# Mutating a minibinder against a Gcp-like domain-containing protein

The target is a Gcp-like domain-containing protein from Bacteria candidate phyla.

Target sequence: MIFIINTATQGATSVALIKGDSFYKKTVAGKESGKILVLLDNLLKKVKAKKEDLTGVVVVSGPGPFTSVRQGVVVANALARLLNIPIIGVRAEEFNLDKKSVADYEAKLKKVKAGKIVLPFYDREPNITKPKVSI

Starting binder sequence: SEEEDVLDLLLKFMEILIEAVDSGDSFEDVRKRFLKKIKKFKSRLSKKDMKKLKEIFELIQELR

Backbone model:
Amino acid sequence: MIFIINTATQGATSVALIKGDSFYKKTVAGKESGKILVLLDNLLKKVKAKKEDLTGVVVVSGPGPFTSVRQGVVVANALARLLNIPIIGVRAEEFNLDKKSVADYEAKLKKVKAGKIVLPFYDREPNITKPKVSI
Amino acid sequence: SEEEDVLDLLLKFMEILIEAVDSGDSFEDVRKRFLKKIKKFKSRLSKKDMKKLKEIFELIQELR
């Protein structure tokens, strides 16, 4: 079962849960990272599944609104890390939520080891002044 | 189950870290508040769980 995150659309948060051949989708207004995990929890309840049943994460890496893309990519990477499952990035212009595209995403996820990260697609220079902080 | 309770706790802490960084606070201030919030629960978290949270915080700093 794979989880798909798309925050690359202005003013909207879209998620999908793919269970077998079934697509469970939700789109809400807003761009807060907390909405993604709430939507995941709601979709999991709808299909009577647990977070441990996820086998991969797909995230739209951009381009798109800077803050929204970052939030989606960060949540996707963090979720995949906590669950120890693979993650892939898909560019906004190549992203489709159909049976063929999802089959391609599932095939790509099988080739990726857990622990790899997806970087957001920015058209922007790196931050050069940020100190490194550890917890 | 107890494993599910720990996973839900880790996801909750992940949300706190992401929201705190998104607020524009300094990473030092976020670190201080985060460590204060997890203090009561630290005995439930293994060294492996803490390592995952540290890696997520570092990832957030890198991806900002």

The structures and outcomes described here are a model's predictions, and none has been verified by measurement.

1. The Met14Ile variant is predicted to bind about as tightly as the running best, which is the starting design. Met14, on the binder's first helix, rests against the target's Leu37, Ala78 and Leu82. The shorter, branched isoleucine reaches only Ala78, while the binder's Leu11 picks up a contact with the target's Leu79. That gain may offset the loss. The starting design stays in place.

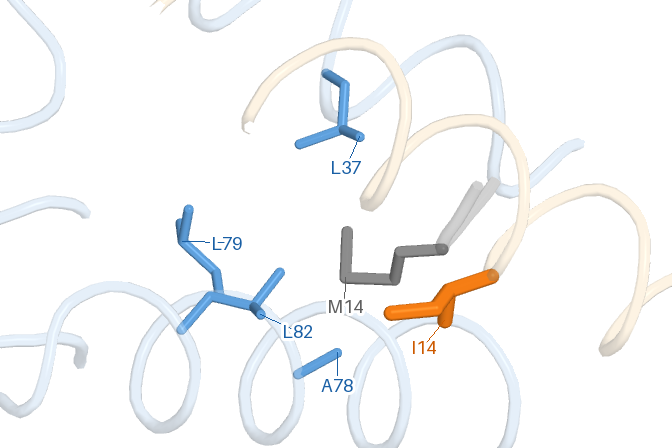
Met14Ile with the old side chain in gray, the new one in orange and the target's Leu37, Ala78, Leu79 and Leu82 in blue. In every panel, a dashed line is a polar contact in that particular model; the text counts only contacts that most of the models share.

2. The Glu19Asp/Glu55Pro change is predicted to hurt binding. The binder's Glu19, on the first helix, only grazes the target's Ser33 and Gly34, but Glu55, on the third helix, forms a salt bridge with the target's Arg81. Proline removes that negative charge and tends to break helices, making it the likelier culprit. The model cannot place this candidate reliably, however, and neither mutation is tested alone. Both are dropped.

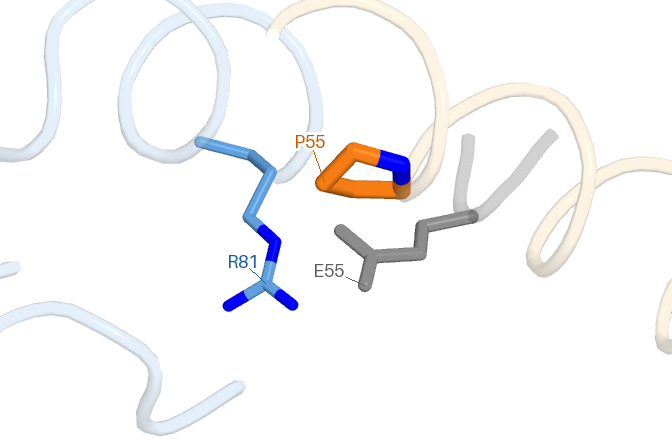
Glu55Pro beside the target's Arg81, with the variant overlaid on the earlier design's pose.

3. The computed verdict on Leu7Ile/Glu55Arg is reduced binding. Leu7, on the binder's first helix, lies against the target's Glu52 and Leu83, and isoleucine would offer them a different shape. Arginine at binder position 55 would face the target's Arg81 with a like charge. Either could do harm, and with no dependable pose for the candidate, their effects cannot be separated. The running best is unchanged.

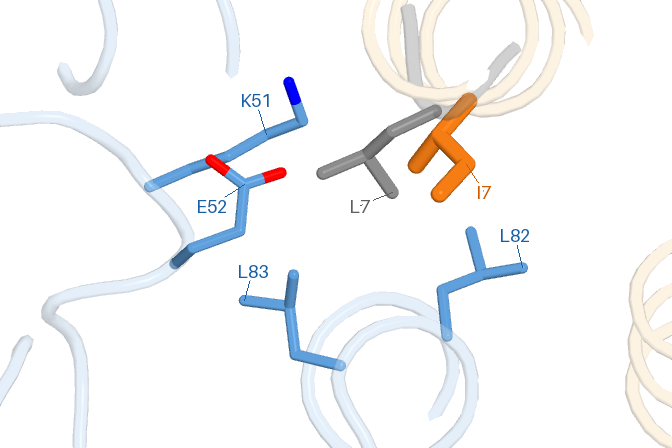
Leu7Ile near the target's Lys51, Glu52, Leu82 and Leu83.

4. The Lys52Val/Arg64Trp variant is expected to bind less tightly than the running best. Lys52, on the binder's third helix, leans on the target's Leu82 and hydrogen bonds to its backbone. Valine's side chain is much shorter and cannot donate a hydrogen bond. Arg64, at the binder's tail, merely brushes the target's Arg70 and Lys130, so losing the lysine seems the simpler explanation, although the candidate's placement is uncertain. Neither mutation is kept.

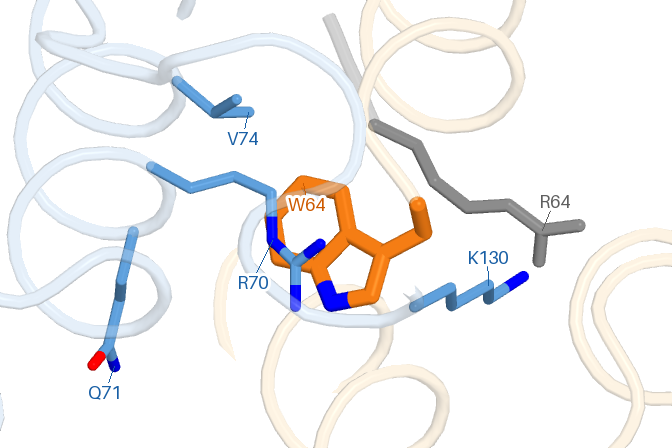
Arg64Trp with the target's Arg70, Gln71, Val74 and Lys130.

5. The Leu53Tyr change hurts predicted binding. Leu53, on the binder's third helix, has no consistent contact with the target, and the candidate has no reliable pose, so contacts do not explain the result. The larger, more polar tyrosine might disturb the packing of the binder's own helices. Leucine stays.

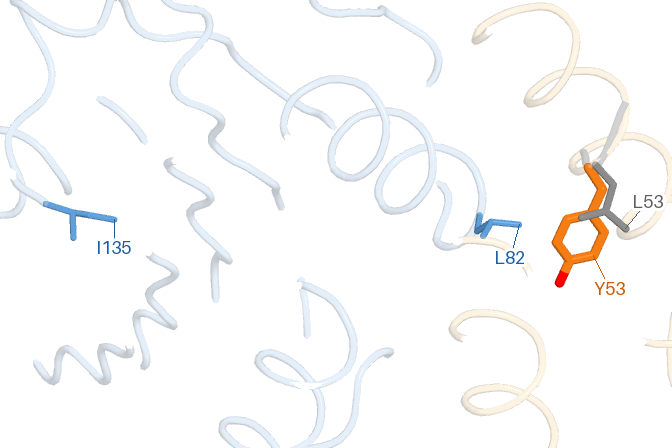
Leu53Tyr with the target's Leu82 and Ile135.

6. For Glu58Ala/Leu59Trp, the modelled verdict is reduced binding. Both positions are on the binder's third helix, where Glu58 makes no lasting target contact and Leu59 nestles against the target's Asn77 and Ile117. Tryptophan may be too bulky for that spot, though the model offers no trustworthy arrangement in which to check. The pair is set aside.

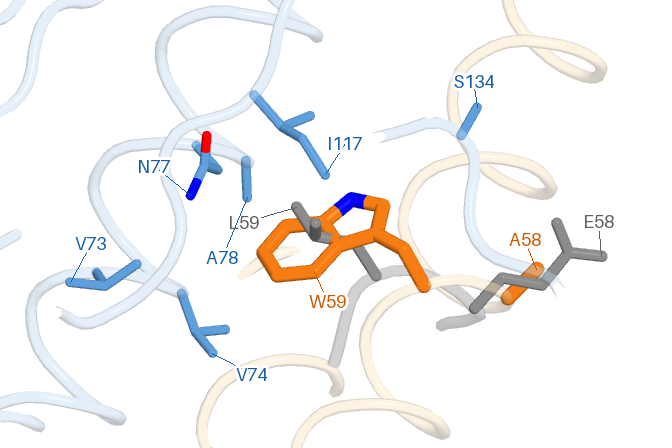
Glu58Ala/Leu59Trp with the target's Val73, Val74, Asn77, Ala78 and Ile117.

7. The complex between the target and the Glu28Ser/Glu55Val variant is predicted to be weaker than with the running best. Glu28 sits on the binder's second helix and does not steadily touch the target. Valine at position 55 cannot form the salt bridge to the target's Arg81, and it suits a helix less well than glutamate. That is a plausible cause, but the new contacts are unresolved. The starting design carries on.

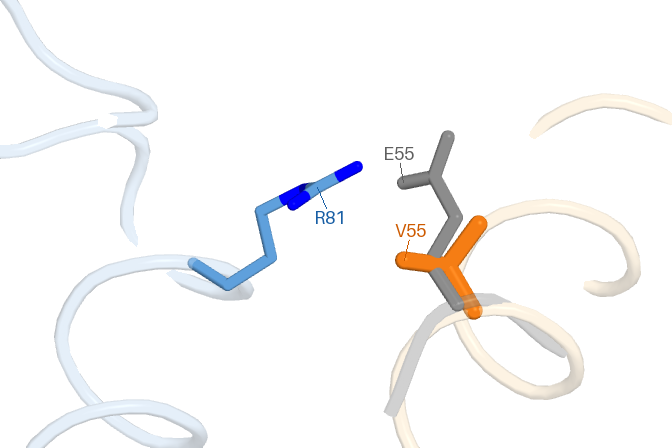
Glu55Val next to the target's Arg81.

8. The Leu7Ile/Ile56Val change is expected to hurt binding. Ile56, on the binder's third helix, touches the target's Ala78 and Leu82, and valine trims it by a carbon. Isoleucine at position 7 moves the branch point of the side chain facing the target's Glu52 and Leu83. Both mutations are conservative, yet the model no longer settles on a convincing complex, and neither is carried forward.

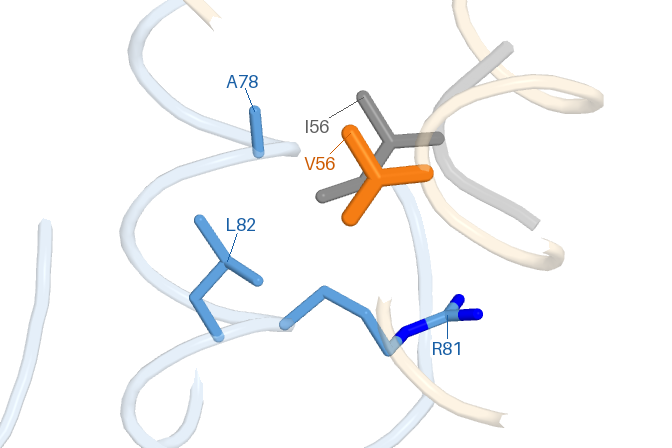
Ile56Val with the target's Ala78, Arg81 and Leu82.

9. The predicted verdict on Ile56Val/Gln61Lys is essentially unchanged binding. The binder's Val56 still reaches the target's Ala78 and Leu82, and position 61, further along the third helix, has no steady target contact with either side chain. The binder's Asp22 also gains packing against the target's Gln71. Valine looks tolerable here, which casts suspicion on Leu7Ile in the previous candidate. The starting design remains the running best.

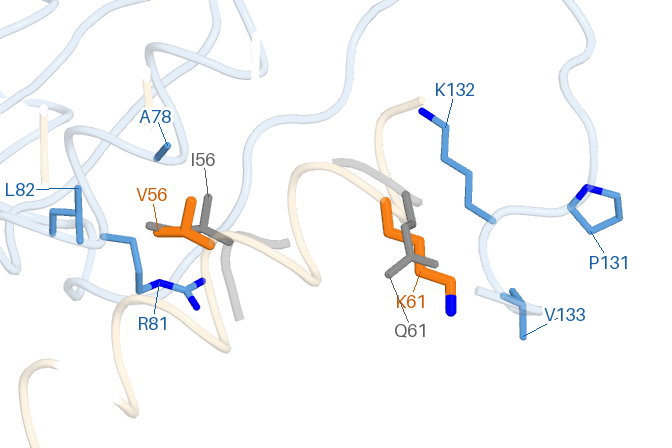
Ile56Val/Gln61Lys with the target's Ala78, Arg81, Leu82, Pro131, Lys132 and Val133.

10. The Leu7Glu variant is computed to bind less tightly than the running best. The binder's Leu7 contacts the target's Glu52 and Leu83, so glutamate would bring a negative charge beside an acid and a hydrophobic side chain. Repulsion and lost packing are reasonable inferences, though the candidate cannot be positioned with confidence. Leucine is retained.

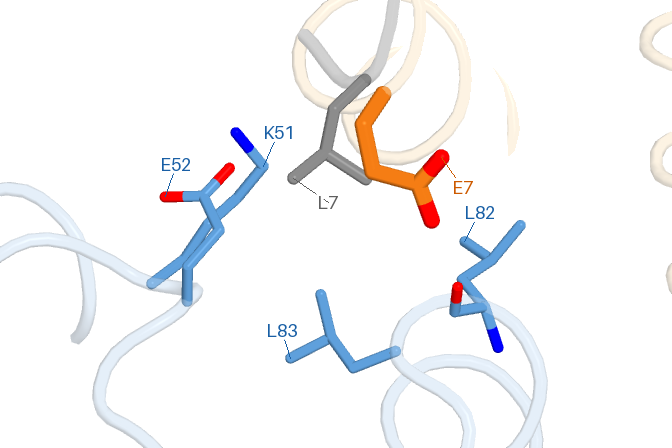
Leu7Glu near the target's Lys51, Glu52, Leu82 and Leu83.

11. The Phe34Met/Glu55Val change hurts binding in the model, which finds no reliable pose for it. Phe34, on the binder's second helix, has no regular target contact but may support the fold. Valine again removes the charge that pairs with the target's Arg81. Every replacement of Glu55 so far has come with a worse prediction, although always alongside another mutation. This pair is also dropped.

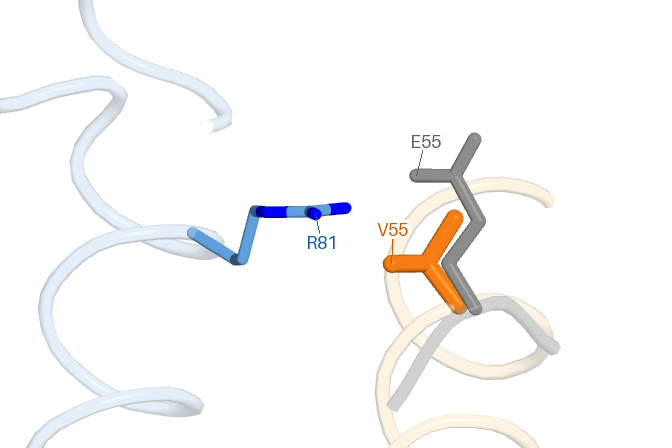
Glu55Val and the target's Arg81.

12. The computed verdict on Asp22Leu is greatly improved binding. Asp22, near the end of the binder's first helix, forms a salt bridge with the target's Arg70 and a hydrogen bond with its Gln71. Leucine gives up both and packs against the same residues instead. Meanwhile, the target's Ala78 gains a contact with the binder's Ile18 and loses its contact with Ile56. Arginine and glutamine have hydrocarbon stretches beneath their polar tips, and leucine probably covers these without the cost of stripping water from a charged group. This candidate becomes the running best.

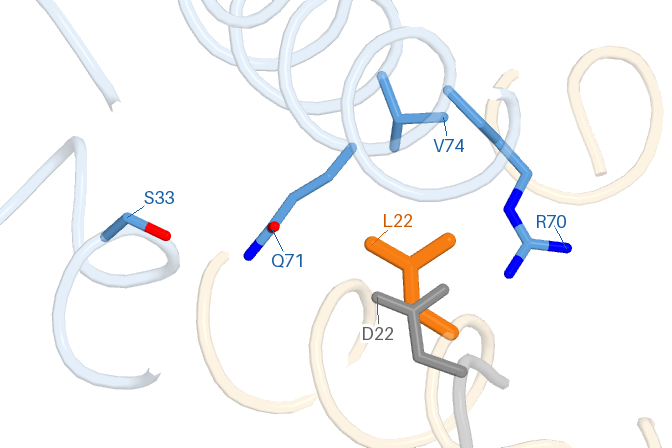
Asp22Leu with the target's Ser33, Arg70, Gln71 and Val74.

13. The Ile56Val/Leu59Val variant is predicted to bind more tightly than the running best. The binder's Val56 keeps the target's Arg81 and Leu82 and recovers Ala78, while Val59 touches the target's Asn77, Arg81 and Ile117 just as leucine did. The binder's Glu55 gains packing on the target's Arg81, and its Leu63 on the target's Ile117, though its Lys52 stops leaning on the target's Leu82. Smaller side chains may let the third helix seat better. The credit belongs to the pair, and both join Leu22 in the running best.

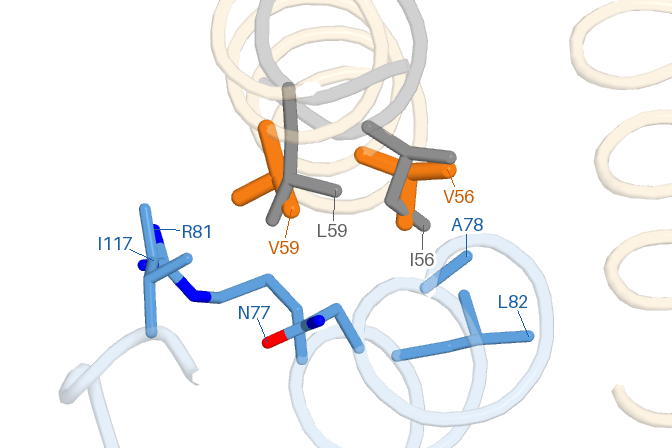
Ile56Val/Leu59Val with the target's Asn77, Ala78, Arg81, Leu82 and Ile117.

14. The Leu7Arg/Leu63Ile change is predicted to hurt binding badly. The binder's Arg7 forms a salt bridge with the target's Glu52 but loses leucine's packing there and on Leu83. In the binder's terminal loop, Ile63 trades the target's Leu119 for Val73 and Pro120, and Arg64 gains a backbone hydrogen bond to the target's Tyr122. The target's Leu82 regains the binder's Lys52 but loses Leu10, and the binder's Val59 leaves the target's Asn77. The new salt bridge may be poor compensation for lost hydrophobic contact. The running best stands.

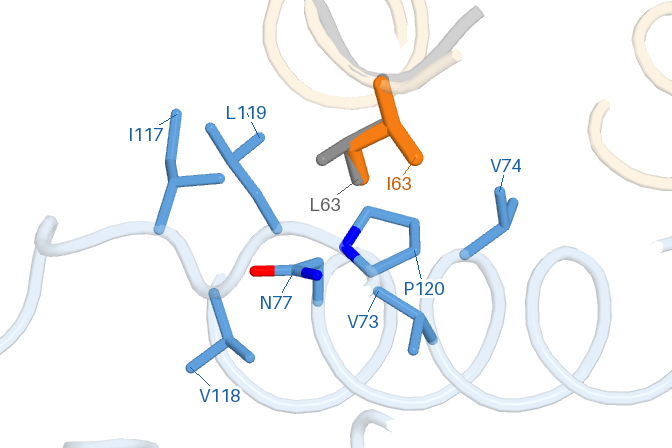
Leu63Ile among the target's Val73, Val74, Asn77, Ile117, Leu119 and Pro120.

15. For Leu10Tyr/Leu63Phe, the modelled verdict is sharply reduced binding. Leu10, on the binder's first helix, rests on the target's Leu82, and the binder's Leu63 fits among the target's Val74, Asn77, Ile117 and Leu119. Rigid aromatic rings could crowd either site, but without a credible pose the cause stays open. Both mutations are discarded.

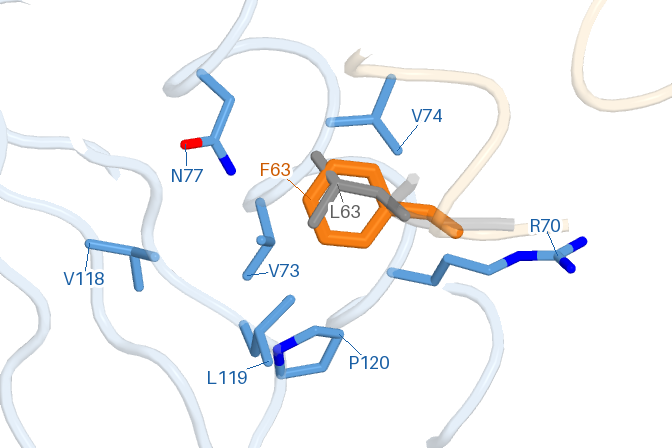
Leu63Phe among the target's Arg70, Val73, Val74, Asn77, Leu119 and Pro120.

16. The Leu7Trp/Leu22Trp variant is expected to bind far less tightly than the running best. The binder's Trp7 hydrogen bonds to the target's Asp41 and lies against Lys51, Leu82 and Leu83, but its neighbors change partners. The binder's Asp8 loses its salt bridge to the target's Lys51 and ends up near the like-charged Asp41, while the binder's Leu11 swaps the target's Lys51 and Leu82 for Leu37 and Asp41. Trp22 keeps the target's Gln71 but loses Arg70. The large rings seem to displace the first helix, and neither is kept.

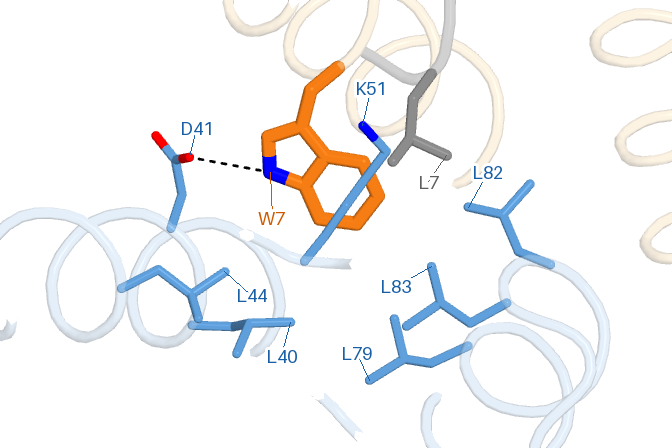
Leu7Trp with the target's Asp41, Lys51, Leu79, Leu82 and Leu83.

17. The Leu11Phe/Leu63Ile change is predicted to help binding. Phe11, on the binder's first helix, keeps the target's Lys51 and Leu82 and extends to Leu79 and Leu83, apparently filling hydrophobic space that leucine left open. The binder's Ile63 keeps the target's Val74, exchanges Asn77, Ile117 and Leu119 for Val73 and Pro120, and makes a backbone hydrogen bond to Arg70. The binder's Leu22 now reaches the target's Val74, and its Arg64 forms a backbone hydrogen bond to the target's Tyr122. Since Leu63Ile also appears in candidate 14, its partner mutation evidently matters. The pair enters the running best.

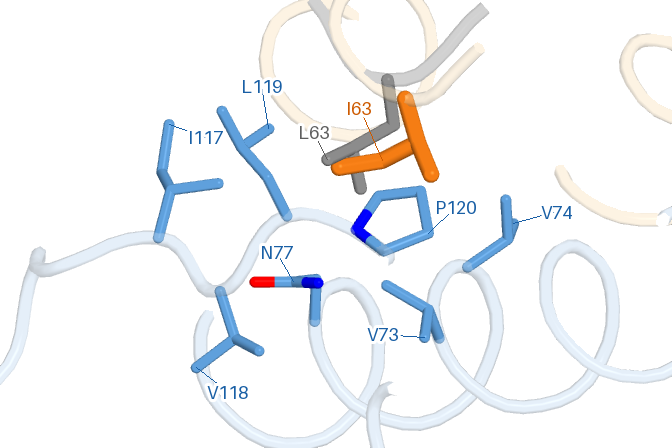
Leu63Ile beside the target's Val73, Val74, Asn77, Ile117, Leu119 and Pro120.

18. The computed verdict on Leu10Pro/Ile63Leu is greatly reduced binding. The binder's Pro10 hardly reaches the target's Leu82, and nearby Leu7 loses its contact with the target's Glu52. Leucine at binder position 63 regains the target's Asn77 and Leu119 but gives up Pro120, and the tail's hydrogen bonds to the target's Arg70 and Tyr122 disappear. Proline distorting the first helix is the likelier cause, since earlier running bests carried Leu63, but both mutations may contribute. Neither is adopted.

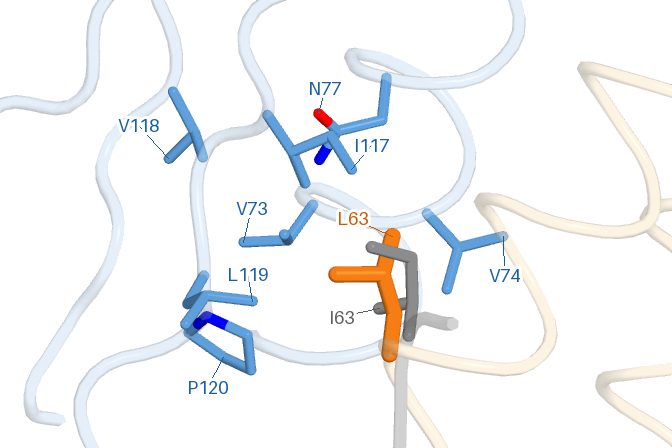
Ile63Leu beside the target's Val73, Val74, Asn77, Ile117, Leu119 and Pro120.

The best design overall is candidate 17, which carries Leu11Phe/Asp22Leu/Ile56Val/Leu59Val/Leu63Ile. It is predicted to bind far better than the starting design, and the model is confident in its interface.

Final binder sequence: SEEEDVLDLLFKFMEILIEAVLSGDSFEDVRKRFLKKIKKFKSRLSKKDMKKLKEVFEVIQEIR

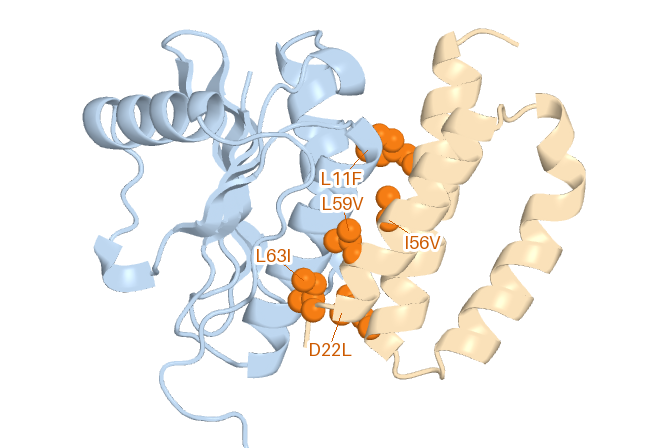
The whole final complex, with the target in pale blue, the binder in pale orange and the side chains that differ from the start as orange spheres.

The predictions favor a binder whose first and third helices lay a mostly hydrophobic face along the target's helical stretch from Arg70 to Leu83. On the binder's first helix, Leu7, Leu10, Phe11, Met14 and Ile18 cover the target's Val74, Val75, Ala78, Leu79, Leu82 and Leu83. The clearest single preference is for leucine over aspartate at binder position 22, even though it faces the target's polar Arg70 and Gln71.

On the third helix, the predictions favor compact valines at positions 56 and 59 together, with Ile60 against the target's Val74 and Ala78. The binder's Ile63, favored in combination with Phe11, sits against the target's Val73, Val74 and Pro120, while the tail makes backbone hydrogen bonds to the target's Arg70 and Tyr122. Acidic residues complete the interface: the binder's Glu4 and Asp8 form salt bridges with the target's Lys50 and Lys51, and its Glu55 rests against the target's Arg81.

The predictions argue against glutamate at binder position 7 and tyrosine at 53, each tested alone. With less certainty, because the mutations come in pairs, they also discourage other replacements of Leu7, the loss of Glu55 or Lys52, proline within the contacting helices, and large aromatic side chains at positions 7, 10, 22, 59 and 63. Among the sites tried, only position 11 takes a new aromatic ring in a candidate with better predicted binding.